Researcher: The target is the phosphotransferase system EIIB component type 2/3 domain-containing protein from Eubacteriales.

Target sequence: MARAFKILSACGSGIATSSHVATSIRQGMADRGVNVEVRTCGVNEMSGLIDNVKPTIIVSTTSLESVRNVGDIKVMSGVPLLTGIGKNQFFDEMEGYLKSIS

Starting nanobody, numbered sequentially along its chain: QVKLEESGGGLVQAGGSLRLSCAASGRTFDLDMMGWFRQTPGKERELVAAIDLGYGDPHYADSVKGRFTISRDNAKSTVYLQMNSLKPEDTAVYYCAAFDLERFSIYWGPGTQVTVSS

Co-folded model of the target and the binder:
Amino acid sequence: MARAFKILSACGSGIATSSHVATSIRQGMADRGVNVEVRTCGVNEMSGLIDNVKPTIIVSTTSLESVRNVGDIKVMSGVPLLTGIGKNQFFDEMEGYLKSIS
Amino acid sequence: QVKLEESGGGLVQAGGSLRLSCAASGRTFDLDMMGWFRQTPGKERELVAAIDLGYGDPHYADSVKGRFTISRDNAKSTVYLQMNSLKPEDTAVYYCAAFDLERFSIYWGPGTQVTVSS
């Protein structure tokens, strides 16, 4: 049974784009044979979810300056998934990183 | 520290045209992309068009390809959306967005209403 990598996706307050980003990640990784679980949250929930979920990657469309426990977790911008510019590079980077640590 | 102001919205008959403008001010040098999103009540904002400010490569949502054109004027820190062959389905609040990828920042304008009557 393949282990799922945990992705935490963050968006700023008042913006309902997080479901689109999460869906894009799930589909893009499925297309590349990488098993992921994607959790979405607002930035104010992030510190608690980092501790509980222990995500492998954080994808963000907002500043994480207020989040103190990001540590060494890989952070990627979700903007290419919103704009459609650079989507393949985003997926190549995510796939490459996840395979390098598996 | 980046402010966006949209203009050009309004009421137009189906088949007509509008040109939206978005002027950016403040620390515009660090921006990587700009674009337009739209939103109807009860739904998420959806991409309409985006443009890379360096290379100028545009991207369009499938629903607007061939009808809308995004362009930029880097000297004025302004992007435009030329909207042709408008349909009632294009009715929405249109938001300008600007993106600083290195700071993980998205700046949004206040939005401008576009209403397309049948």

Modeller: All structures and changes in binding here are computed predictions, with no measurement to confirm them.

Researcher: The first candidate has Leu101Glu and Phe104Leu in the binder's CDR3. Leu101 touches target Val79, while Phe104 lies against Ser60, Val75, Met76 and Ser77 and forms a backbone hydrogen bond with Ser63. What happens?

Modeller: Predicted affinity holds about level, so the starting design remains the incumbent. Glu101 reaches target Ser77, Val79 and Pro80, and binder Met33 picks up Val79. Leu104 meets Leu64 and Ser77, with backbone bonds to Thr62 and Ser63. Gains and losses may cancel.

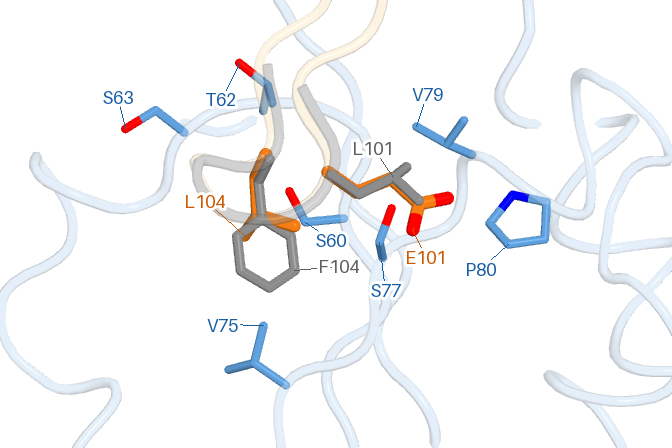
Phe104Leu and Leu101Glu near target Ser63, Ser77 and Val79, with old side chains gray, new ones orange and target residues blue. Here and below, any dashes link polar atoms that lie close in one sampled model; some don't hold up in repeat predictions, and the text doesn't count them.

Researcher: What about Pro58Arg in CDR2 with Leu101Met? Pro58 has no lasting contact with the target, and Leu101 rests on its Val79.

Modeller: Predicted affinity rises, and both substitutions enter the incumbent. Met101 spans target Ser77, Val79 and Pro80, although binder Ile106 loses Val79. Flexible, nonpolar methionine plausibly fits this helix edge well. Arg58 makes no persistent contact, but an indirect contribution remains possible.

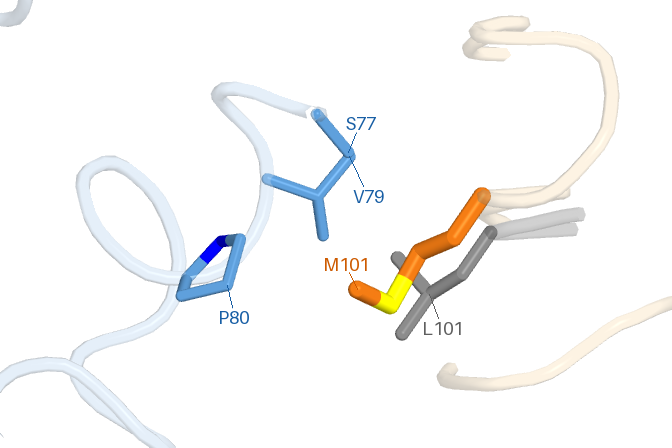
Leu101Met beside target Ser77, Val79 and Pro80.

Researcher: Take Arg103Thr and Phe104Asp. Arg103 grazes target Ser63. Phe104 now touches Ser60, Thr62, Val75 and Ser77, with backbone bonds to Thr62 and Ser63.

Modeller: Predicted affinity falls sharply. Thr103 still grazes Ser63, but Asp104 keeps only target Ser77, to which it hydrogen-bonds. A short, charged side chain probably cannot replace the nonpolar cover, and the backbone bonds go too.

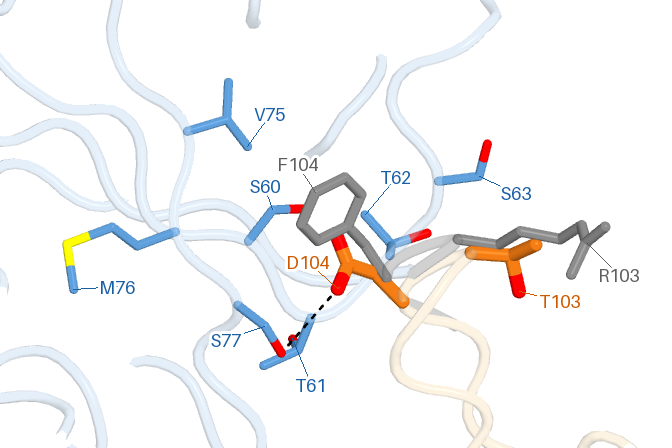
Phe104Asp and Arg103Thr near target Ser60, Thr62, Ser63, Val75 and Ser77.

Researcher: How do Ala50Tyr in CDR2 and Ser105Tyr in CDR3 fare? Ala50 sits against target Thr83, and Ser105 just brushes Thr61.

Modeller: There is a large fall in predicted affinity. The candidate has no reliable modelled placement, so its contacts are unknown. Alanine's methyl already reaches Thr83, which suggests little room for a ring, though either tyrosine could be responsible.

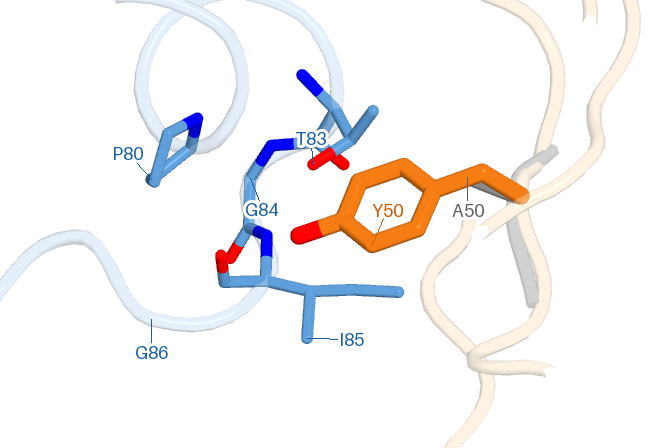
Ala50Tyr, with the variant laid onto the earlier design's pose, near target Thr83, Gly84 and Ile85.

Researcher: Suppose Ala50Tyr comes with Ile51Leu instead. Ala50 contacts target Thr83, while Ile51 only skims Ile85.

Modeller: Again predicted affinity falls steeply, and the binding arrangement is uncertain. The shared tyrosine makes crowding at position 50 more plausible, but it has a second substitution beside it each time.

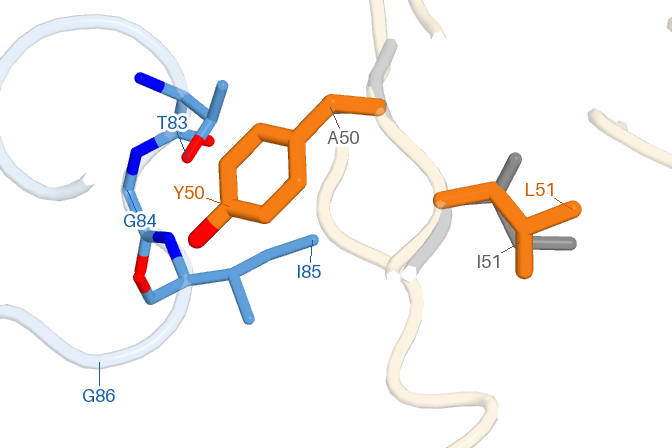
Ala50Tyr and Ile51Leu, overlaid on the earlier design's pose, near target Thr83 and Ile85.

Researcher: And Ile51Leu with Met101Tyr? Ile51 lightly touches target Ile85, and Met101 covers Ser77, Val79 and Pro80.

Modeller: Predicted affinity falls a long way. Leu51 keeps the faint contact, while Tyr101 retains Val79 and Pro80 but loses Ser77. A rigid ring may follow this surface less well than methionine, or leucine's different branching may disturb the base of CDR2.

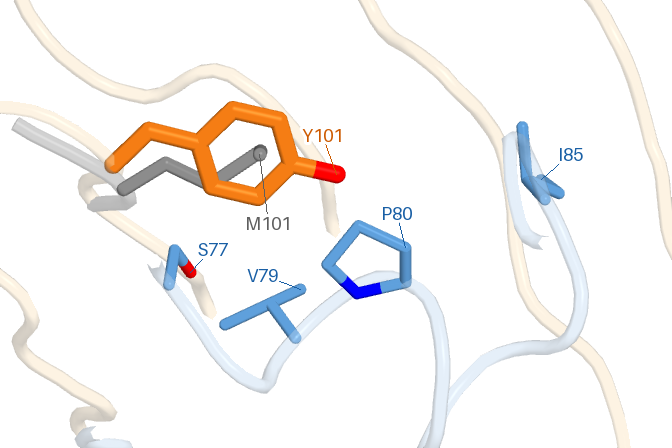
Met101Tyr near target Ser77, Val79, Pro80 and Ile85.

Researcher: Consider Arg103Gln and Ile106Tyr, both in CDR3. Arg103 is at the fringe of target Ser63, and Ile106 leans on Thr61.

Modeller: The fall in predicted affinity is large. Gln103 has no stable contact, and Tyr106 still meets Thr61. Elsewhere, binder framework Glu44 loses its hydrogen bond to target Ser19, so the bulkier tyrosine may shift how the nanobody sits.

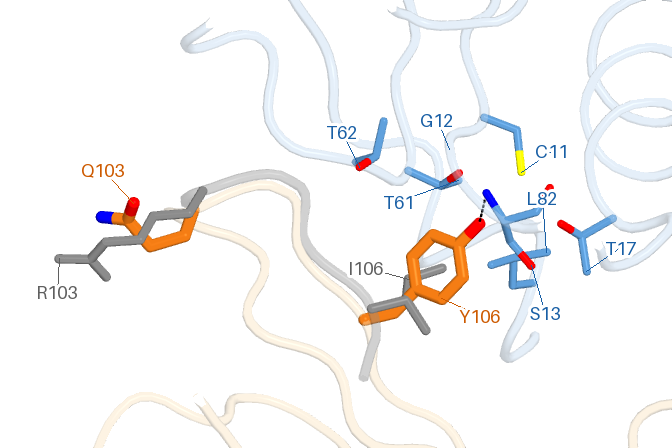
Ile106Tyr and Arg103Gln, with target residues including Thr17, Thr61, Thr62 and Leu82.

Researcher: What of Asp52Glu in CDR2 and Arg103Phe? Asp52 lies against target Ile85, while Arg103 has its marginal contact with Ser63.

Modeller: Predicted affinity falls heavily, and no dependable pose emerges to explain why. Each Arg103 replacement has accompanied a large loss, so it may support the loop's shape, though it never changes alone.

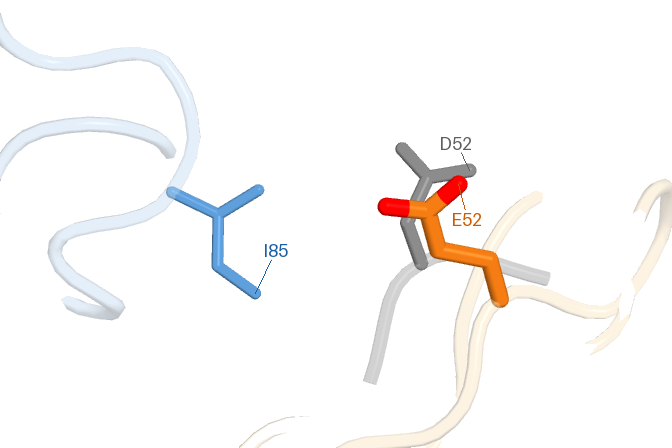
Asp52Glu beside target Ile85.

Researcher: Another candidate pairs Asp52Arg with Ile106Thr. Asp52 touches target Ile85, and Ile106 touches Thr61.

Modeller: This time predicted affinity rises, and both substitutions are carried forward. Arg52 keeps the Ile85 contact, while Thr106 hydrogen-bonds to the backbone of target Thr61. Threonine retains isoleucine's branching and adds a hydroxyl, which seems suited to this polar loop. The charge reversal at position 52 may also help.

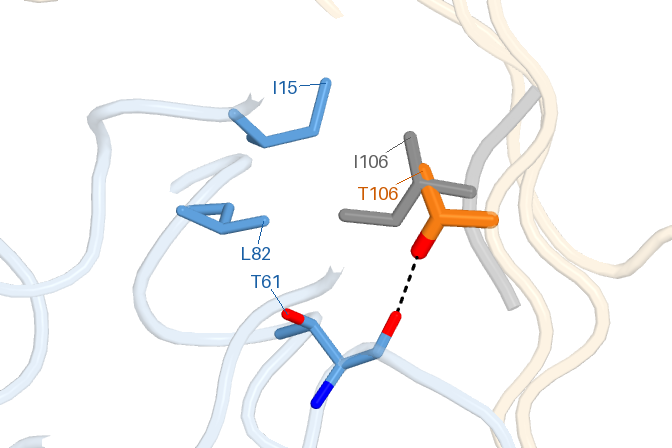
Ile106Thr near target Ile15, Thr61 and Leu82.

Researcher: What follows from Phe99Gly and Phe104Trp in CDR3? Phe99 covers target Val79 and Thr83. Phe104 meets Val75, Met76 and Ser77, and bonds through its backbone to Thr62 and Ser63.

Modeller: Predicted affinity falls substantially. Gly99 hardly reaches Val79 and loses Thr83. Trp104 contacts Ser60, Leu64, Val75 and Ser77 but keeps only the Thr62 bond, while binder Thr106 adds a backbone-to-backbone bond with Thr61. Removing the ring at 99 probably leaves a gap against the helix, though tryptophan may share the cost.

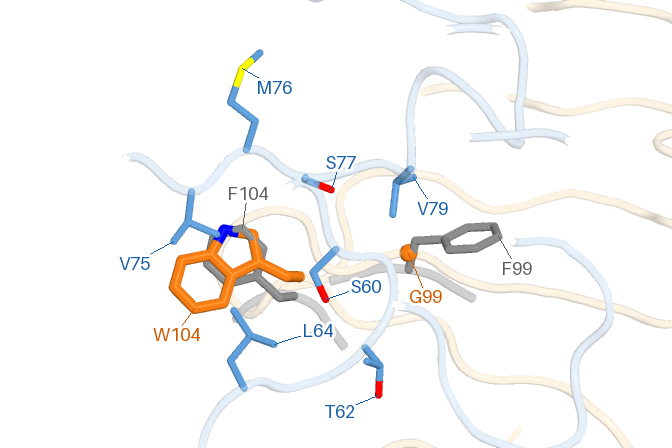
Phe104Trp and Phe99Gly near target Thr62, Leu64, Val75, Ser77 and Val79.

Researcher: How about Phe104Leu with Ser105Ala? Phe104 has those same strand contacts and backbone bonds, and Ser105 brushes target Thr61 and Ser63.

Modeller: Predicted affinity rises, making this candidate the incumbent. Leu104 preserves both backbone bonds and nestles against target Ser60, Leu64 and Ser77, while Ala105 only grazes Thr61. Leucine gave no net gain alongside Glu101, so the benefit may depend on alanine or on the other changes in the background.

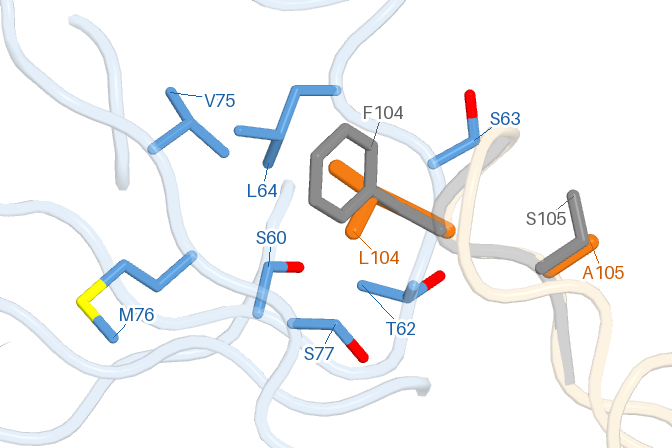
Phe104Leu and Ser105Ala near target Ser60, Thr62, Ser63, Leu64 and Ser77.

Researcher: Now Arg52Ser and Thr106Ile. Arg52 rests on target Ile85, and Thr106 hydrogen-bonds to the Thr61 backbone.

Modeller: Predicted affinity falls. Ser52 scarcely reaches Ile85, and Ile106 touches Thr61 and Val79 without the bond. Binder Met33 gains target Val79 and binder Arg45 gains Ile15, but these apparently cannot make up for the lost hydroxyl at 106, the shorter side chain at 52, or both.

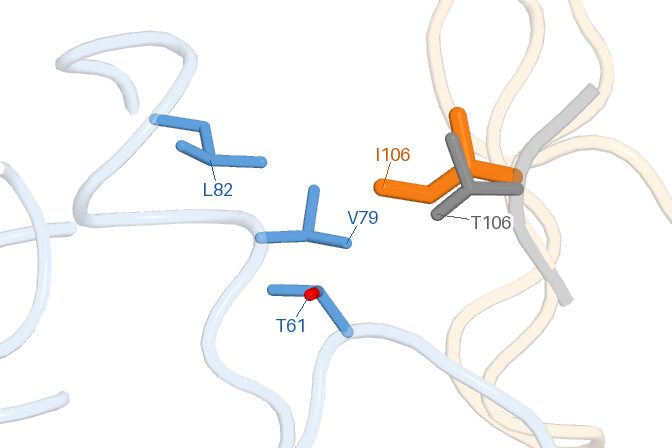
Thr106Ile beside target Thr61, Val79 and Leu82.

Researcher: What do Arg52Val and Phe99Trp do? Arg52 contacts target Ile85, and Phe99 contacts Val79 and Thr83.

Modeller: They bring a steep fall in predicted affinity. Both new residues keep those partners, yet binder Met101 loses target Ser77. The larger ring may nudge CDR3 out of place, though the contacts explain little of so large a loss.

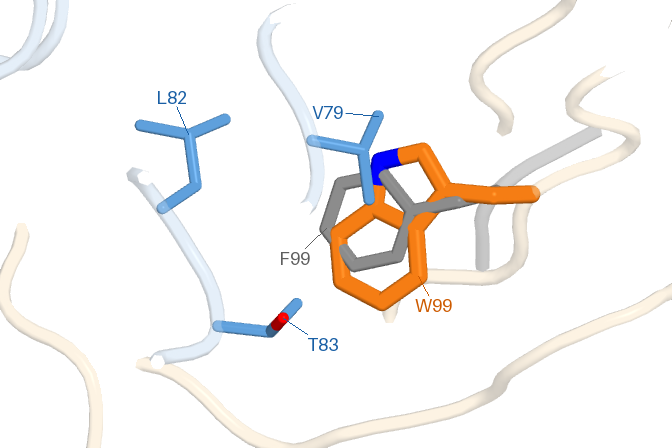
Phe99Trp against target Val79, Leu82 and Thr83.

Researcher: Take Ala50Leu with Ile51Leu. Ala50 abuts target Thr83, and Ile51 skims Ile85.

Modeller: Predicted affinity falls markedly. Leu50 reaches Thr83 and Ile85, but Leu51 loses its contact, binder Met33 loses Thr83 and Ile85, and binder His59 loses Gly84. Extra bulk at 50 probably holds its neighbours off the target. However, every candidate with Leu51 also suffers a large predicted loss.

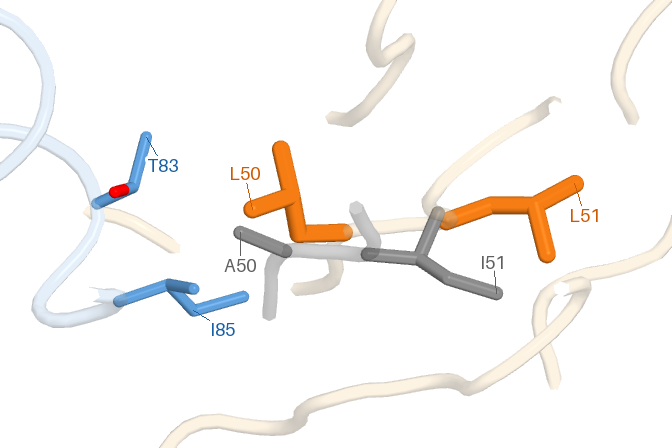
Ala50Leu and Ile51Leu near target Thr83 and Ile85.

Researcher: And Arg58Tyr with Leu104Tyr? Arg58 now grazes target Ile85. Leu104 meets Ser60, Leu64 and Ser77, with backbone bonds to Thr62 and Ser63.

Modeller: Predicted affinity is essentially unchanged, and the incumbent stays. Tyr58 also grazes Ile85, which binder His59 no longer touches. Tyr104 keeps both bonds and lies along Val75, Met76 and Ser77, as phenylalanine did. The site seems to accept different side chains while the backbone pairing survives.

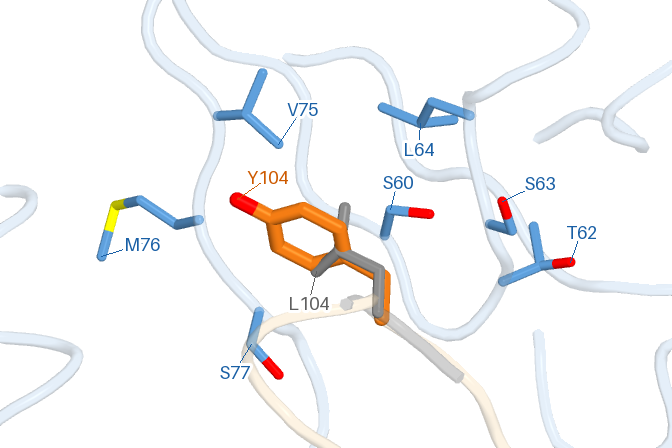
Leu104Tyr near target Thr62, Ser63, Val75, Met76 and Ser77.

Researcher: What about Asp57Pro in CDR2 and Phe99Leu? Asp57 makes slight contact with target Ile85, and Phe99 bridges Val79 and Thr83.

Modeller: Predicted affinity falls far below the incumbent's. Pro57 sits more firmly against Ile85, but Leu99 trades Val79 and Thr83 for Pro80. Leucine probably cannot fill the ring's place, and proline may also constrain CDR2.

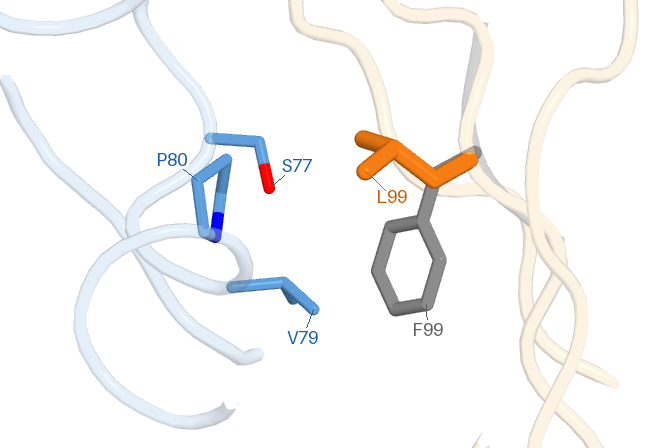
Phe99Leu, with the old binder laid onto the new pose, near target Ser77, Val79 and Pro80.

Researcher: How do Arg52Lys and Phe99Tyr compare? Arg52 lies on target Ile85, and Phe99 on Val79 and Thr83.

Modeller: Predicted affinity falls sharply. Lys52 and Tyr99 keep the same partners, so the contacts offer no explanation. Burying tyrosine's hydroxyl may be costly, or lysine may lack something arginine's flat guanidinium provides.

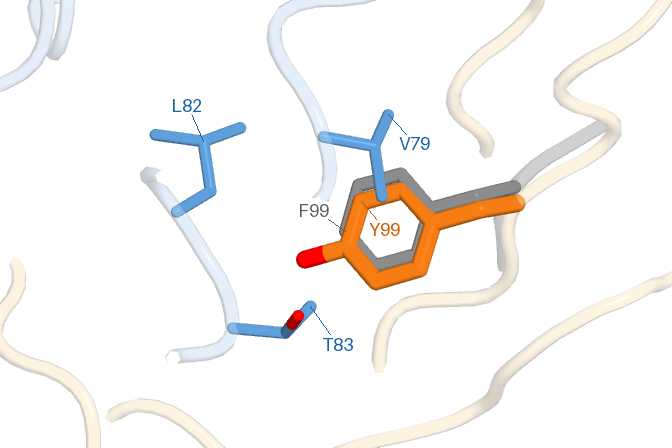
Phe99Tyr beside target Val79, Leu82 and Thr83.

Researcher: Which design comes out best overall?

Modeller: The incumbent, carrying Asp52Arg, Pro58Arg, Leu101Met, Phe104Leu, Ser105Ala and Ile106Thr. Its predicted affinity is far above the starting design's, and its interface is modelled with confidence.

Its sequence is: QVKLEESGGGLVQAGGSLRLSCAASGRTFDLDMMGWFRQTPGKERELVAAIRLGYGDRHYADSVKGRFTISRDNAKSTVYLQMNSLKPEDTAVYYCAAFDMERLATYWGPGTQVTVSS

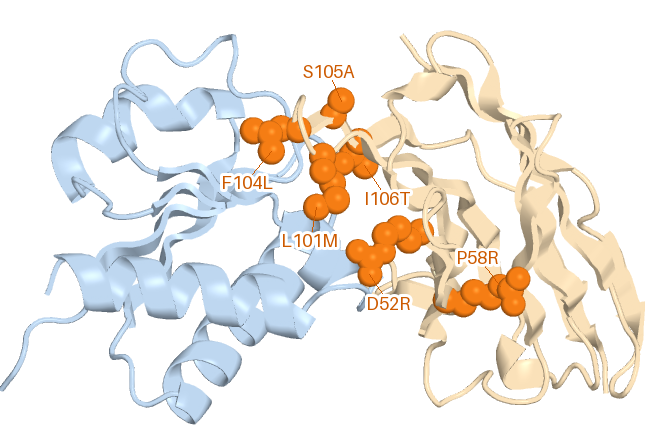
The whole final complex, with the target pale blue, the binder pale orange and side chains that differ from the start as orange spheres.

Researcher: What does this target want from a binder?

Modeller: The predictions favor close, largely nonpolar cover of the target from Val79 to Ile85. Binder Phe99 bridges Val79 and Thr83, and flexible Met101 extends over Ser77, Val79 and Pro80. Met33, Leu47 and small Ala50 gather around Thr83, while Arg52 and His59 meet Ile85. The framework adds Phe37 against target Leu82, Trp108 against Ile15 and Glu44 hydrogen-bonded to Ser19.

Along the target loop from Thr61 to Ser63, they favor hydrogen bonds to the backbone. That means threonine at binder position 106, and at 104 a leucine, phenylalanine or tyrosine that supplies nonpolar contact while keeping its main chain paired with Thr62 and Ser63.

They disfavor bulk at binder position 50, aspartate at 104, tyrosine at 101 or 106, and replacing Phe99, Ile51 or Arg103. Since all substitutions come in pairs, these preferences are inferences, best supported where different pairings agree, as for keeping Phe99 and a small residue at 50.